Redesigning a Helical Minibinder Against a Sigma-70 Factor

The target is an ECF-subfamily RNA polymerase sigma-70 factor from a Clostridiales bacterium, a member of a protein family that directs RNA polymerase to promoters. The site poses a mixed chemical problem. One target helix carries the basic residues R139, R142, K143 and K147, then runs into greasy L149, L150 and L153. Nearby lie V95, V99 and I110, along with Y114, whose ring is greasy but whose hydroxyl is polar. A binder must cover the oily patches without leaving charges or polar groups badly matched.

Target sequence: MFQAEIRRIEKLLYRIAWSYMGSNADVEDAVQDALIKAWEKRESLRDLKQFRPWMSRILTNQCKDLLRKRKKWNFCPLEEAAAQEANAPEPDAPVLEAVSKLKPELSLLITLHYVDGYSIQDLANTLGIPESTVKTRMRSARKQIGKALLVELEEEAE

The binder is an 84-residue helical minibinder. Its helix 2 faces the basic and leucine-rich helix, while its helix 3 faces Y114 and the valines.

Starting binder sequence: RRRRRRRRRRRNRRLARRILRLARNGEPYDREEVYELAVRILLSDDDDDDADDLIYFFFFSPLFGADPDESRAFVDRLERRRRR

Modelled complex:
């Protein structure tokens, strides 16, 4: 039962981990650590319908903890980002660049909603956050993207 | 003020629906007009289905240099940027 539920949401878990982490190794570590924690806490899940938000919360918390530890002990977070940036594809769409500059939680919402087709209610249920919070974050993310695109549009006209 | 926002939403929705119809039928549309409309929608509080469909076409549409295969490439690029 637990393994079957994990397989059903595997894509979601990796989307979450990729929104926070900067490398394949970190993504795999975050997912693996989150799965171990979920197994240890599996008795706390009383309603199987809550599996997605429960698991998403565990993984998100694990990702945030890993990032927090790096910030505290990290002497070279910019070096890892720079290495990833150097290997990143060239910007070929202003929308892609604007989305990449969002905070992880905003970028995740945009990706799940517009790319994977999650409704606002699906996002709230899946991520375990209030629907009003989803709406507010979506508005903020959309406006940040729109402002970035507006600047690009004005620069090209000049 | 409230009535001006409602009128703008109705106009934006009508334009978005028209553009989406043209794109789906393979008929020509003005790429600069679509870009400007999408920016206006992104900056607005408009969250109706037609607004979302136009934004969806930003991410997957040939308007931004892609046919359906380019929409998949957009998703792949977004995932690669996050993996860095």
């Amino acid at each position: 039962m637990f393994q079957a539920e994990i397989r059903r949401i595997e894509k979601l878990l990796y989307r979450i981990a990729w929104s926070y982490m900067g490398s394949n190794a970190d993504v795999e570590d975050a997912v693996q650590d989150a799965l171990i924690k979920a197994w240890e806490k599996r008795e706390s899940l009383r309603d199987l319908k809550q599996f997605r938000p429960w698991m998403s919360r565990i993984l998100t918390n694990q990702c945030k903890d890993l990032l927090r530890k790096r910030k505290k002990w990290n002497f070279c977070p910019l070096e890892e980002a720079a290495a990833q940036e150097a290997n990143a594809p060239e910007p070929d769409a202003p929308v892609l660049e604007a989305v990449s500059k969002l905070k992880p939680e905003l970028s995740l919402l945009i990706t799940l909603h517009y790319v994977d087709g999650y409704s606002i209610q699906d996002l709230a249920n899946t991520l375990g956050i209030p629907e009003s919070t989803v709406k507010t974050r979506m508005r903020s993310a959309r406006k940040q993207i729109g402002k970035a695109l507006l600047v690009e549009l004005e620069e090209e006209a000049e | 003020r409230r009535r001006r926002r409602r009128r703008r939403r109705r106009r934006n929705r009508r334009l978005a629906r028209r553009i989406l119809r043209l794109a789906r039928n393979g008929e020509p549309y003005d790429r600069e007009e679509v870009y400007e409309l999408a920016v206006r929608i992104l900056l607005s509080d408009d969250d109706d289905d037609d607004a979302d469909d136009l934004i969806y076409f930003f991410f997957f549409s040939p308007l931004f240099g892609a046919d359906p295969d380019e929409s998949r490439a957009f998703v792949d690029r977004l995932e690669r940027r996050r993996r860095r």

Both the structures and the binding outcomes here are computed from models of the complex, not measured. Each trial edits the parent, meaning the best design so far; an edit set that improves on the parent becomes part of the next one.

Trial 1. The edits were L43F/R84N. In the parent, L43 on binder helix 2 lay against target G146 and K147, while R84, at the chain's end, only grazed A88. Here's the deal with the L43F/R84N variant: it was predicted to bind the target worse. The parent stayed as it was. The model gave no dependable placement for either new side chain, so contacts cannot explain the result. Phenylalanine is bulkier than leucine, and may have fitted poorly beside G146.

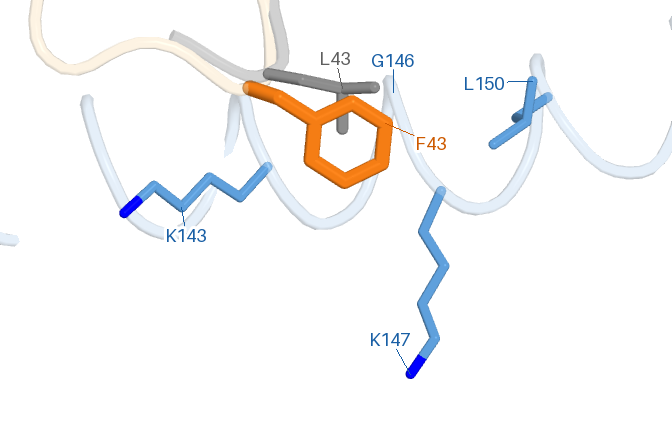
Close-up of L43F, with the old side chain in gray, the new one in orange and target residues K143, G146, K147 and L150 in blue. These views use one predicted model apiece and draw its polar contacts as dashes; the text counts only contacts that most of the models share.

Trial 2. The edits were L42Y/L43F/R80M. Binder L42 covered target R142 and G146, its neighbor L43 covered G146 and K147, and R80 on helix 4 had no lasting contact. The L42Y/L43F/R80M variant, modelled in complex with the target, was seemingly a much weaker binder. The parent was kept. No reliable pose emerged, so the contacts leave the cause open. One inference is that two larger aromatic rings side by side were too bulky for this stretch of helix 2.

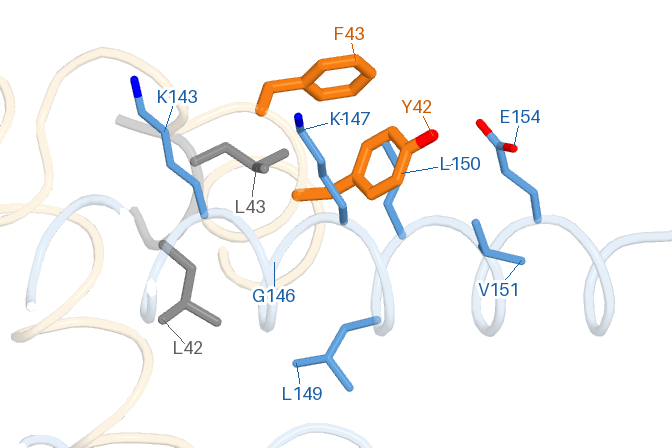
Close-up of L42Y and L43F, laid onto the earlier design's pose, near target K143, G146, K147, L149, L150, V151 and E154.

Trial 3. The binder was changed by E36A/Y56I. E36 on helix 2 rested against target L153, and Y56 on helix 3 rested against target Y114. What followed for binding was, by prediction, no clear net effect, and the parent was retained. A36 made only slight contact with L153, while I56 still covered Y114. The pose shifted: binder F58 reached V95 and L149, but D45 lost its salt bridge with K143 and D52 its hydrogen bond to Y114. These gains and losses may have roughly canceled.

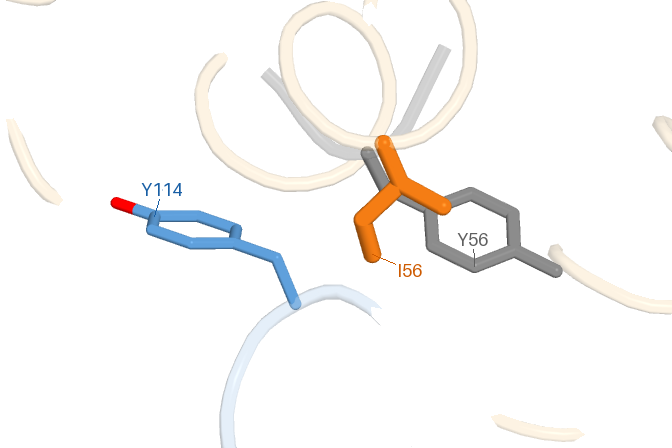
Close-up of Y56I beside target Y114.

Trial 4. This trial looked at P62K/R77E. Neither P62, near the end of helix 3, nor R77 on helix 4 had a steady contact with the target. The predicted call: the pair enhanced binding, and both edits were carried into the new parent. K62 now lay along target V95, while E77 still touched nothing. The pose also shifted, bringing binder F58 to V95 and L149 and F59 to I110, though D52 no longer rested against Y114. The extra greasy contact probably helped, but the two edits were not separated.

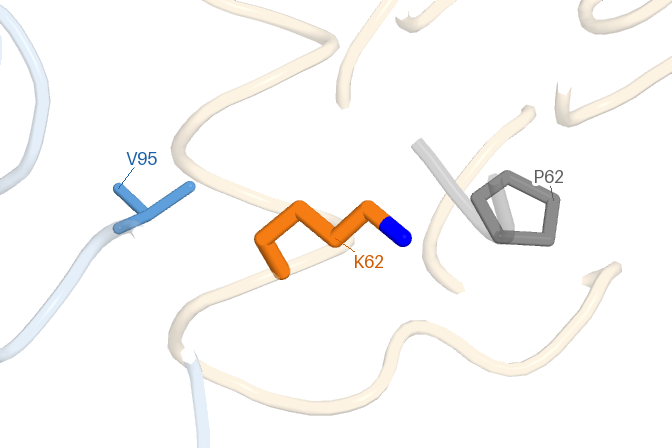
Close-up of P62K beside target V95, with the old binder laid onto the new pose.

Trial 5. The edits were D46N/I55L. D46, in the loop after helix 2, used its backbone to hydrogen-bond target R142; I55 on helix 3 covered target Y114. The deal with the D46N/I55L variant was that it was predicted to bind the target about the same, so the parent did not change. N46 made only slight contact with R142, but L55 still covered Y114, and V39 gained contact with L153. Leucine and isoleucine are similar in size and greasiness, which may be why Y114 accepted the swap.

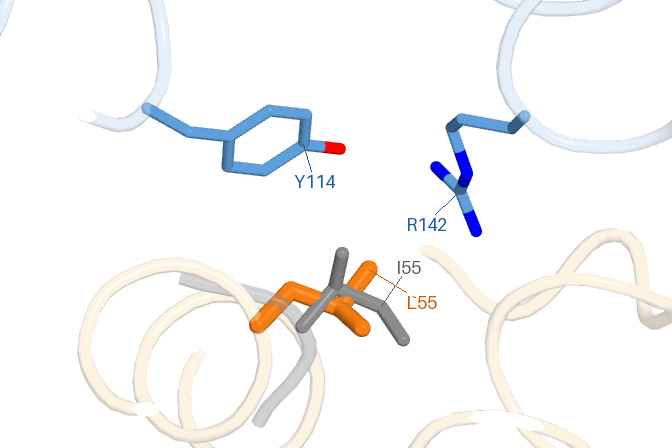
Close-up of I55L, with target Y114 and R142 shown.

Trial 6. The edits were L43K/D52K. L43 lay against target G146, K147 and L150. D52, at the start of helix 3, hydrogen-bonded H113 and Y114 and formed a salt bridge with R142. The L43K/D52K variant, modelled in complex with the target, was seemingly a far weaker binder, and the parent held. Neither lysine had a trustworthy pose. The likely reason is charge: both edits put a positive side chain near basic target residues, and one of them also removed a negative partner for R142.

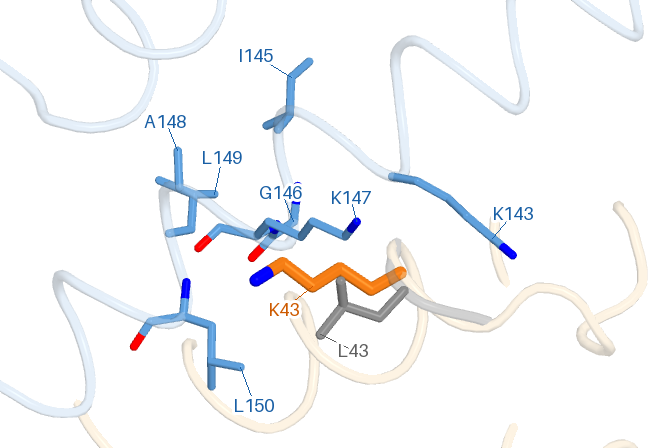
Close-up of L43K, laid onto the earlier design's pose, near target K143, I145, G146, K147, A148, L149 and L150.

Trial 7. The binder was changed by N12L/F57L/R81A. N12 on helix 1 and F57 on helix 3 had no steady target contact, but the side chain of R81 on helix 4 hydrogen-bonded the backbone of target G117 and rested against it. What followed for binding was a predicted impairment, and the parent carried on. L12 and L57 still touched nothing, and A81 had lost the G117 contacts. Alanine cannot make that side-chain hydrogen bond, a plausible cause, though the trial did not test R81A alone.

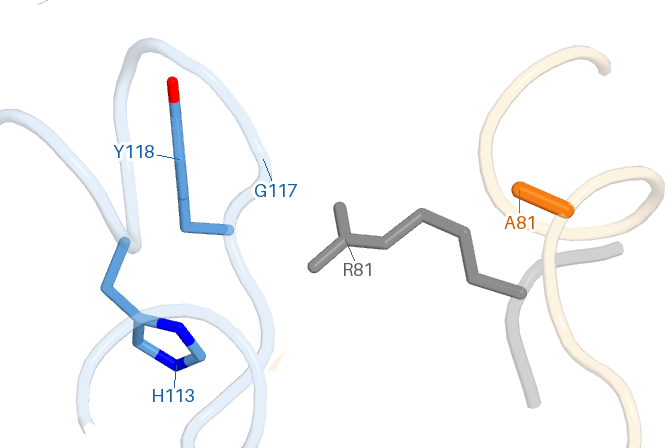
Close-up of R81A near target H113, G117 and Y118.

Trial 8. This trial looked at Y35K/I41M. On helix 2, the side chain of Y35 hydrogen-bonded the backbone of target L149 and covered L149 and L153, while the backbone of I41 hydrogen-bonded R142. The predicted call was that the pair reduced binding, so the parent remained. K35 formed salt bridges with target E152 and E156 and kept touching L153, but M41 had no lasting contact, and F59 lost I110. The new salt bridges seemingly did not repay the lost contacts.

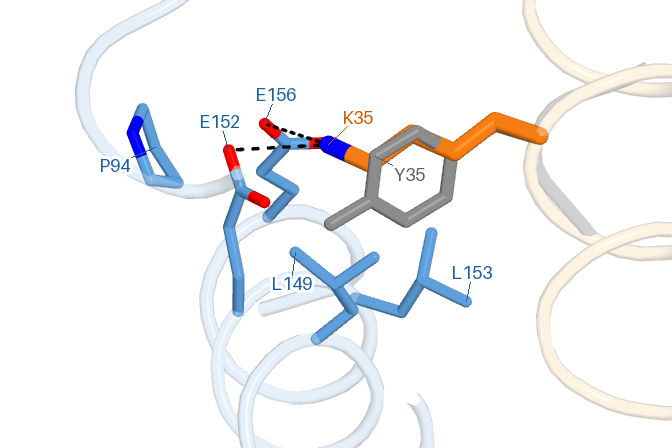
Close-up of Y35K near target P94, L149, E152, L153 and E156.

Trial 9. The edits were Y35V/I55F. Y35 still bonded to the backbone of target L149 and covered L149 and L153, and I55 sat against Y114. The Y35V/I55F variant was predicted to bind the target much worse, and the parent was unchanged. With no dependable pose, the contacts cannot say which edit mattered. Valine does lack tyrosine's ring and hydroxyl, so it could not replace the hydrogen bond at L149.

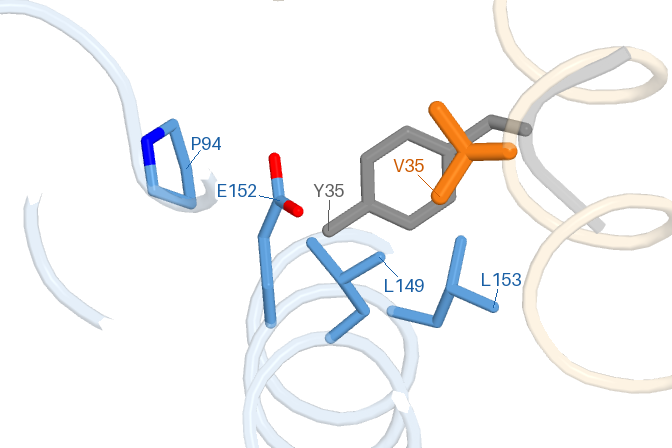
Close-up of Y35V near target P94, L149, E152 and L153.

Trial 10. The edits were L43M/I55L. L43 covered target G146, K147 and L150, and I55 covered Y114. The L43M/I55L variant, modelled in complex with the target, was seemingly no different as a binder, and the parent stood. M43 kept G146 and K147 but not L150, and L55 kept Y114. V39 gained L153, while D52 lost its hydrogen bonds to H113 and Y114, and R81 lost its packing with G117. Both new side chains are uncharged and greasy like the old ones, which may explain the tolerance.

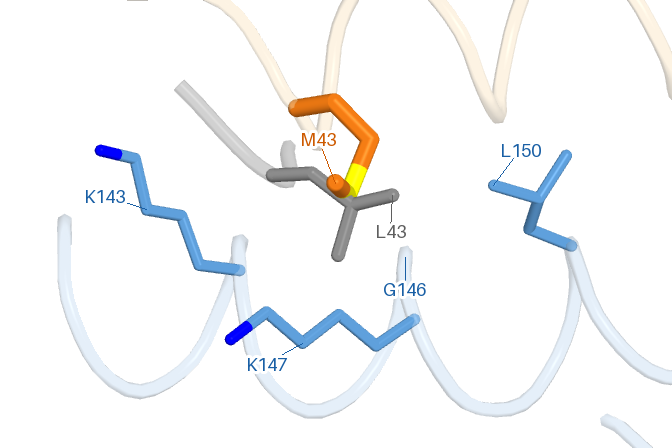
Close-up of L43M near target K143, G146, K147 and L150.

Trial 11. The binder was changed by V39T/F59L. V39 on helix 2 covered target L149 and L150, and F59 on helix 3 filled a pocket lined by V95, I110, Y114 and I145. What followed for binding was a predicted impairment, so the parent was kept. T39 still reached the leucines, along with G146, but L59 touched only Y114. Binder L42 gained I145, and L63 lost L96. Leucine is smaller than phenylalanine and probably filled the pocket less well, though V39T may have contributed.

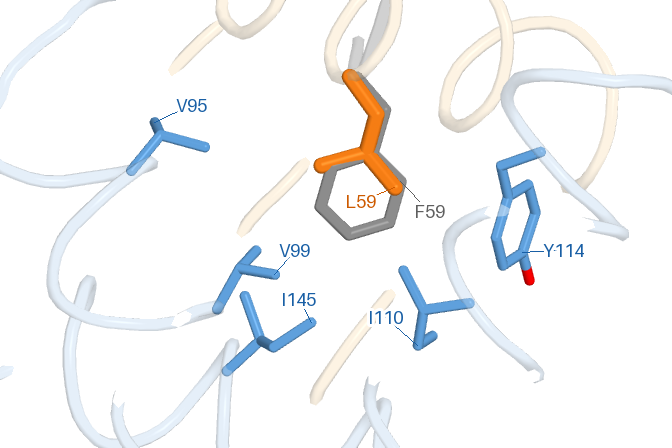
Close-up of F59L near target V95, V99, I110, Y114 and I145.

Trial 12. This trial looked at L43Y/F58M/F64V. L43 covered target G146, K147 and L150; on helix 3, F58 covered V95 and L149, and F64 covered V115. The predicted call was that the set strongly reduced binding, and the parent stayed in place. Y43 kept all its old contacts, but M58 lost L149 and V64 lost V115. Elsewhere, L42 lost G146 and D52 lost its bond to H113, despite small gains by V39, D45 and F59. Losing two aromatic side chains from the greasy face is a likely factor, though the edits were never separated.

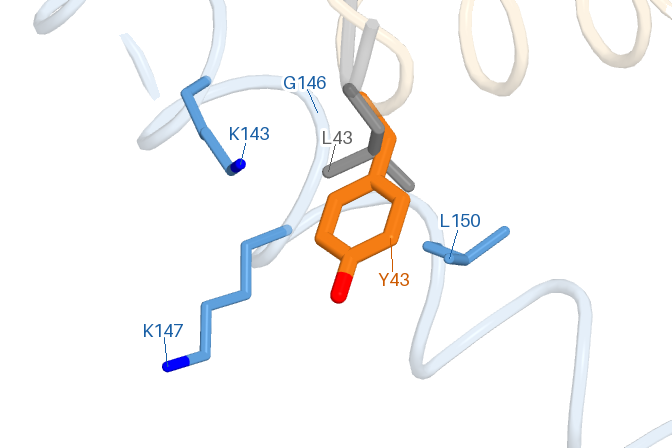
Close-up of L43Y near target K143, G146, K147 and L150.

Trial 13. The edits were I41L/Y56S. The backbone of I41 hydrogen-bonded target R142, and Y56 lay against Y114. The I41L/Y56S variant was predicted to bind the target better, and both edits entered the new parent. L41 kept its backbone bond. The side chain of S56 hydrogen-bonded the backbone of Y114 while still resting against that residue. The backbone of S44 gained a bond to R142, and R81 gained one to the backbone of V115, while D52 lost its bond to Y114. A small hydroxyl at position 56 probably helped, but I41L came with it.

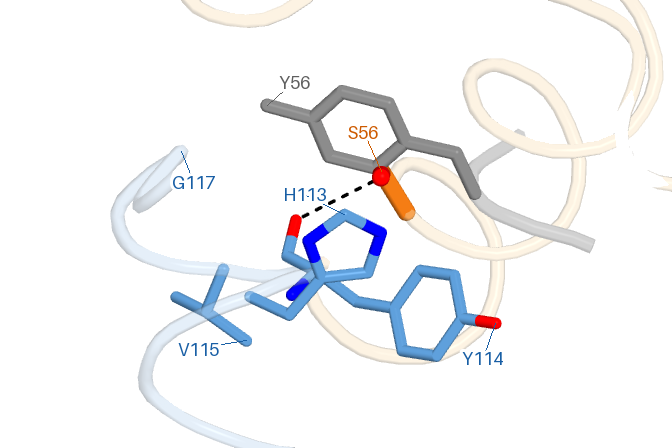
Close-up of Y56S near target H113, Y114, V115 and G117.

Trial 14. The edits were E36D/S56D. E36 rested against target L153, and S56 had its side-chain bond to the backbone of Y114. The E36D/S56D variant, modelled in complex with the target, was seemingly a far weaker binder, leaving the parent in place. D36 only skimmed L153. D56 still lay against Y114 but made no hydrogen bond there. D52 gained a salt bridge with R142, while the backbones of L41, S44 and D46 all let go of that arginine. A charge at position 56 may have been costly where a neutral hydroxyl had fitted.

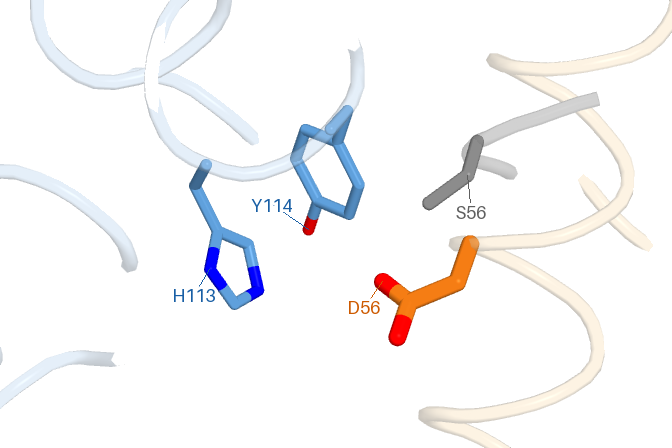
Close-up of S56D near target H113 and Y114.

Trial 15. The binder was changed by E36R/V39I/D52Q. E36 rested against target L153, V39 covered L149, L150 and L153, and D52 had only slight contact with H113 and Y114. What followed for binding was a predicted enhancement, and all three edits were adopted. Q52 now hydrogen-bonded Y114 and lay against it, I39 kept L149 and L150, and R36 hardly met L153. L63 gained V95, while Y35 lost L153, L43 lost L150 and L41 lost its backbone bond to R142. The neutral, polar glutamine probably suited Y114, though the trial did not isolate it.

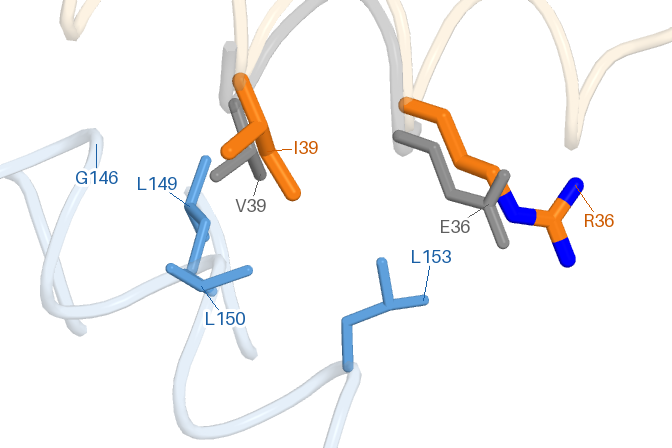
Close-up of V39I and E36R near target G146, L149, L150 and L153.

The overall best design is the product of trial 15. It carries E36R, V39I, I41L, D52Q, Y56S, P62K and R77E, and is predicted to bind far better than the starting binder.

Final binder sequence: RRRRRRRRRRRNRRLARRILRLARNGEPYDREEVYRLAIRLLLSDDDDDDAQDLISFFFFSKLFGADPDESRAFVDELERRRRR

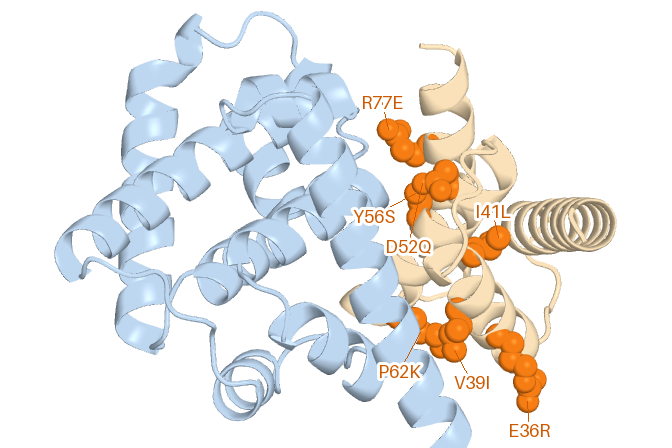
The whole final complex, with the target in pale blue, the binder in pale orange and the side chains that differ from the start as orange spheres.

What does this target want from a binder? The predictions favor a greasy helix 3 face, with F58, F59 and F64 against target V95, V99, I110, Y114, I145, L149 and V115. Edits that shrank these side chains came with losses, though always alongside other changes. Position 55 needs a greasy side chain against Y114, and leucine served about as well as isoleucine.

On helix 2, the predictions favor tyrosine at 35, since lysine and valine both appeared in weaker variants, and a branched greasy residue at 39 over L149 and L150. Leucine at 42 and 43 suits the stretch around G146. Methionine at 43 was tolerated, while phenylalanine, tyrosine and lysine there came only in weaker sets.

Around Y114, small or neutral polar groups look best: serine at 56 and glutamine at 52. Arginine at 81 can bond to the target's backbone near V115 and G117, and lysine at 62 can lie along V95. D45 offers a negative partner for R139.

What to avoid, on these predictions, is added positive charge facing R142, K143 and K147, an acid at 56, and extra bulk at 42 and 43. Because nearly every trial combined edits, these are leanings to test one at a time, not settled rules.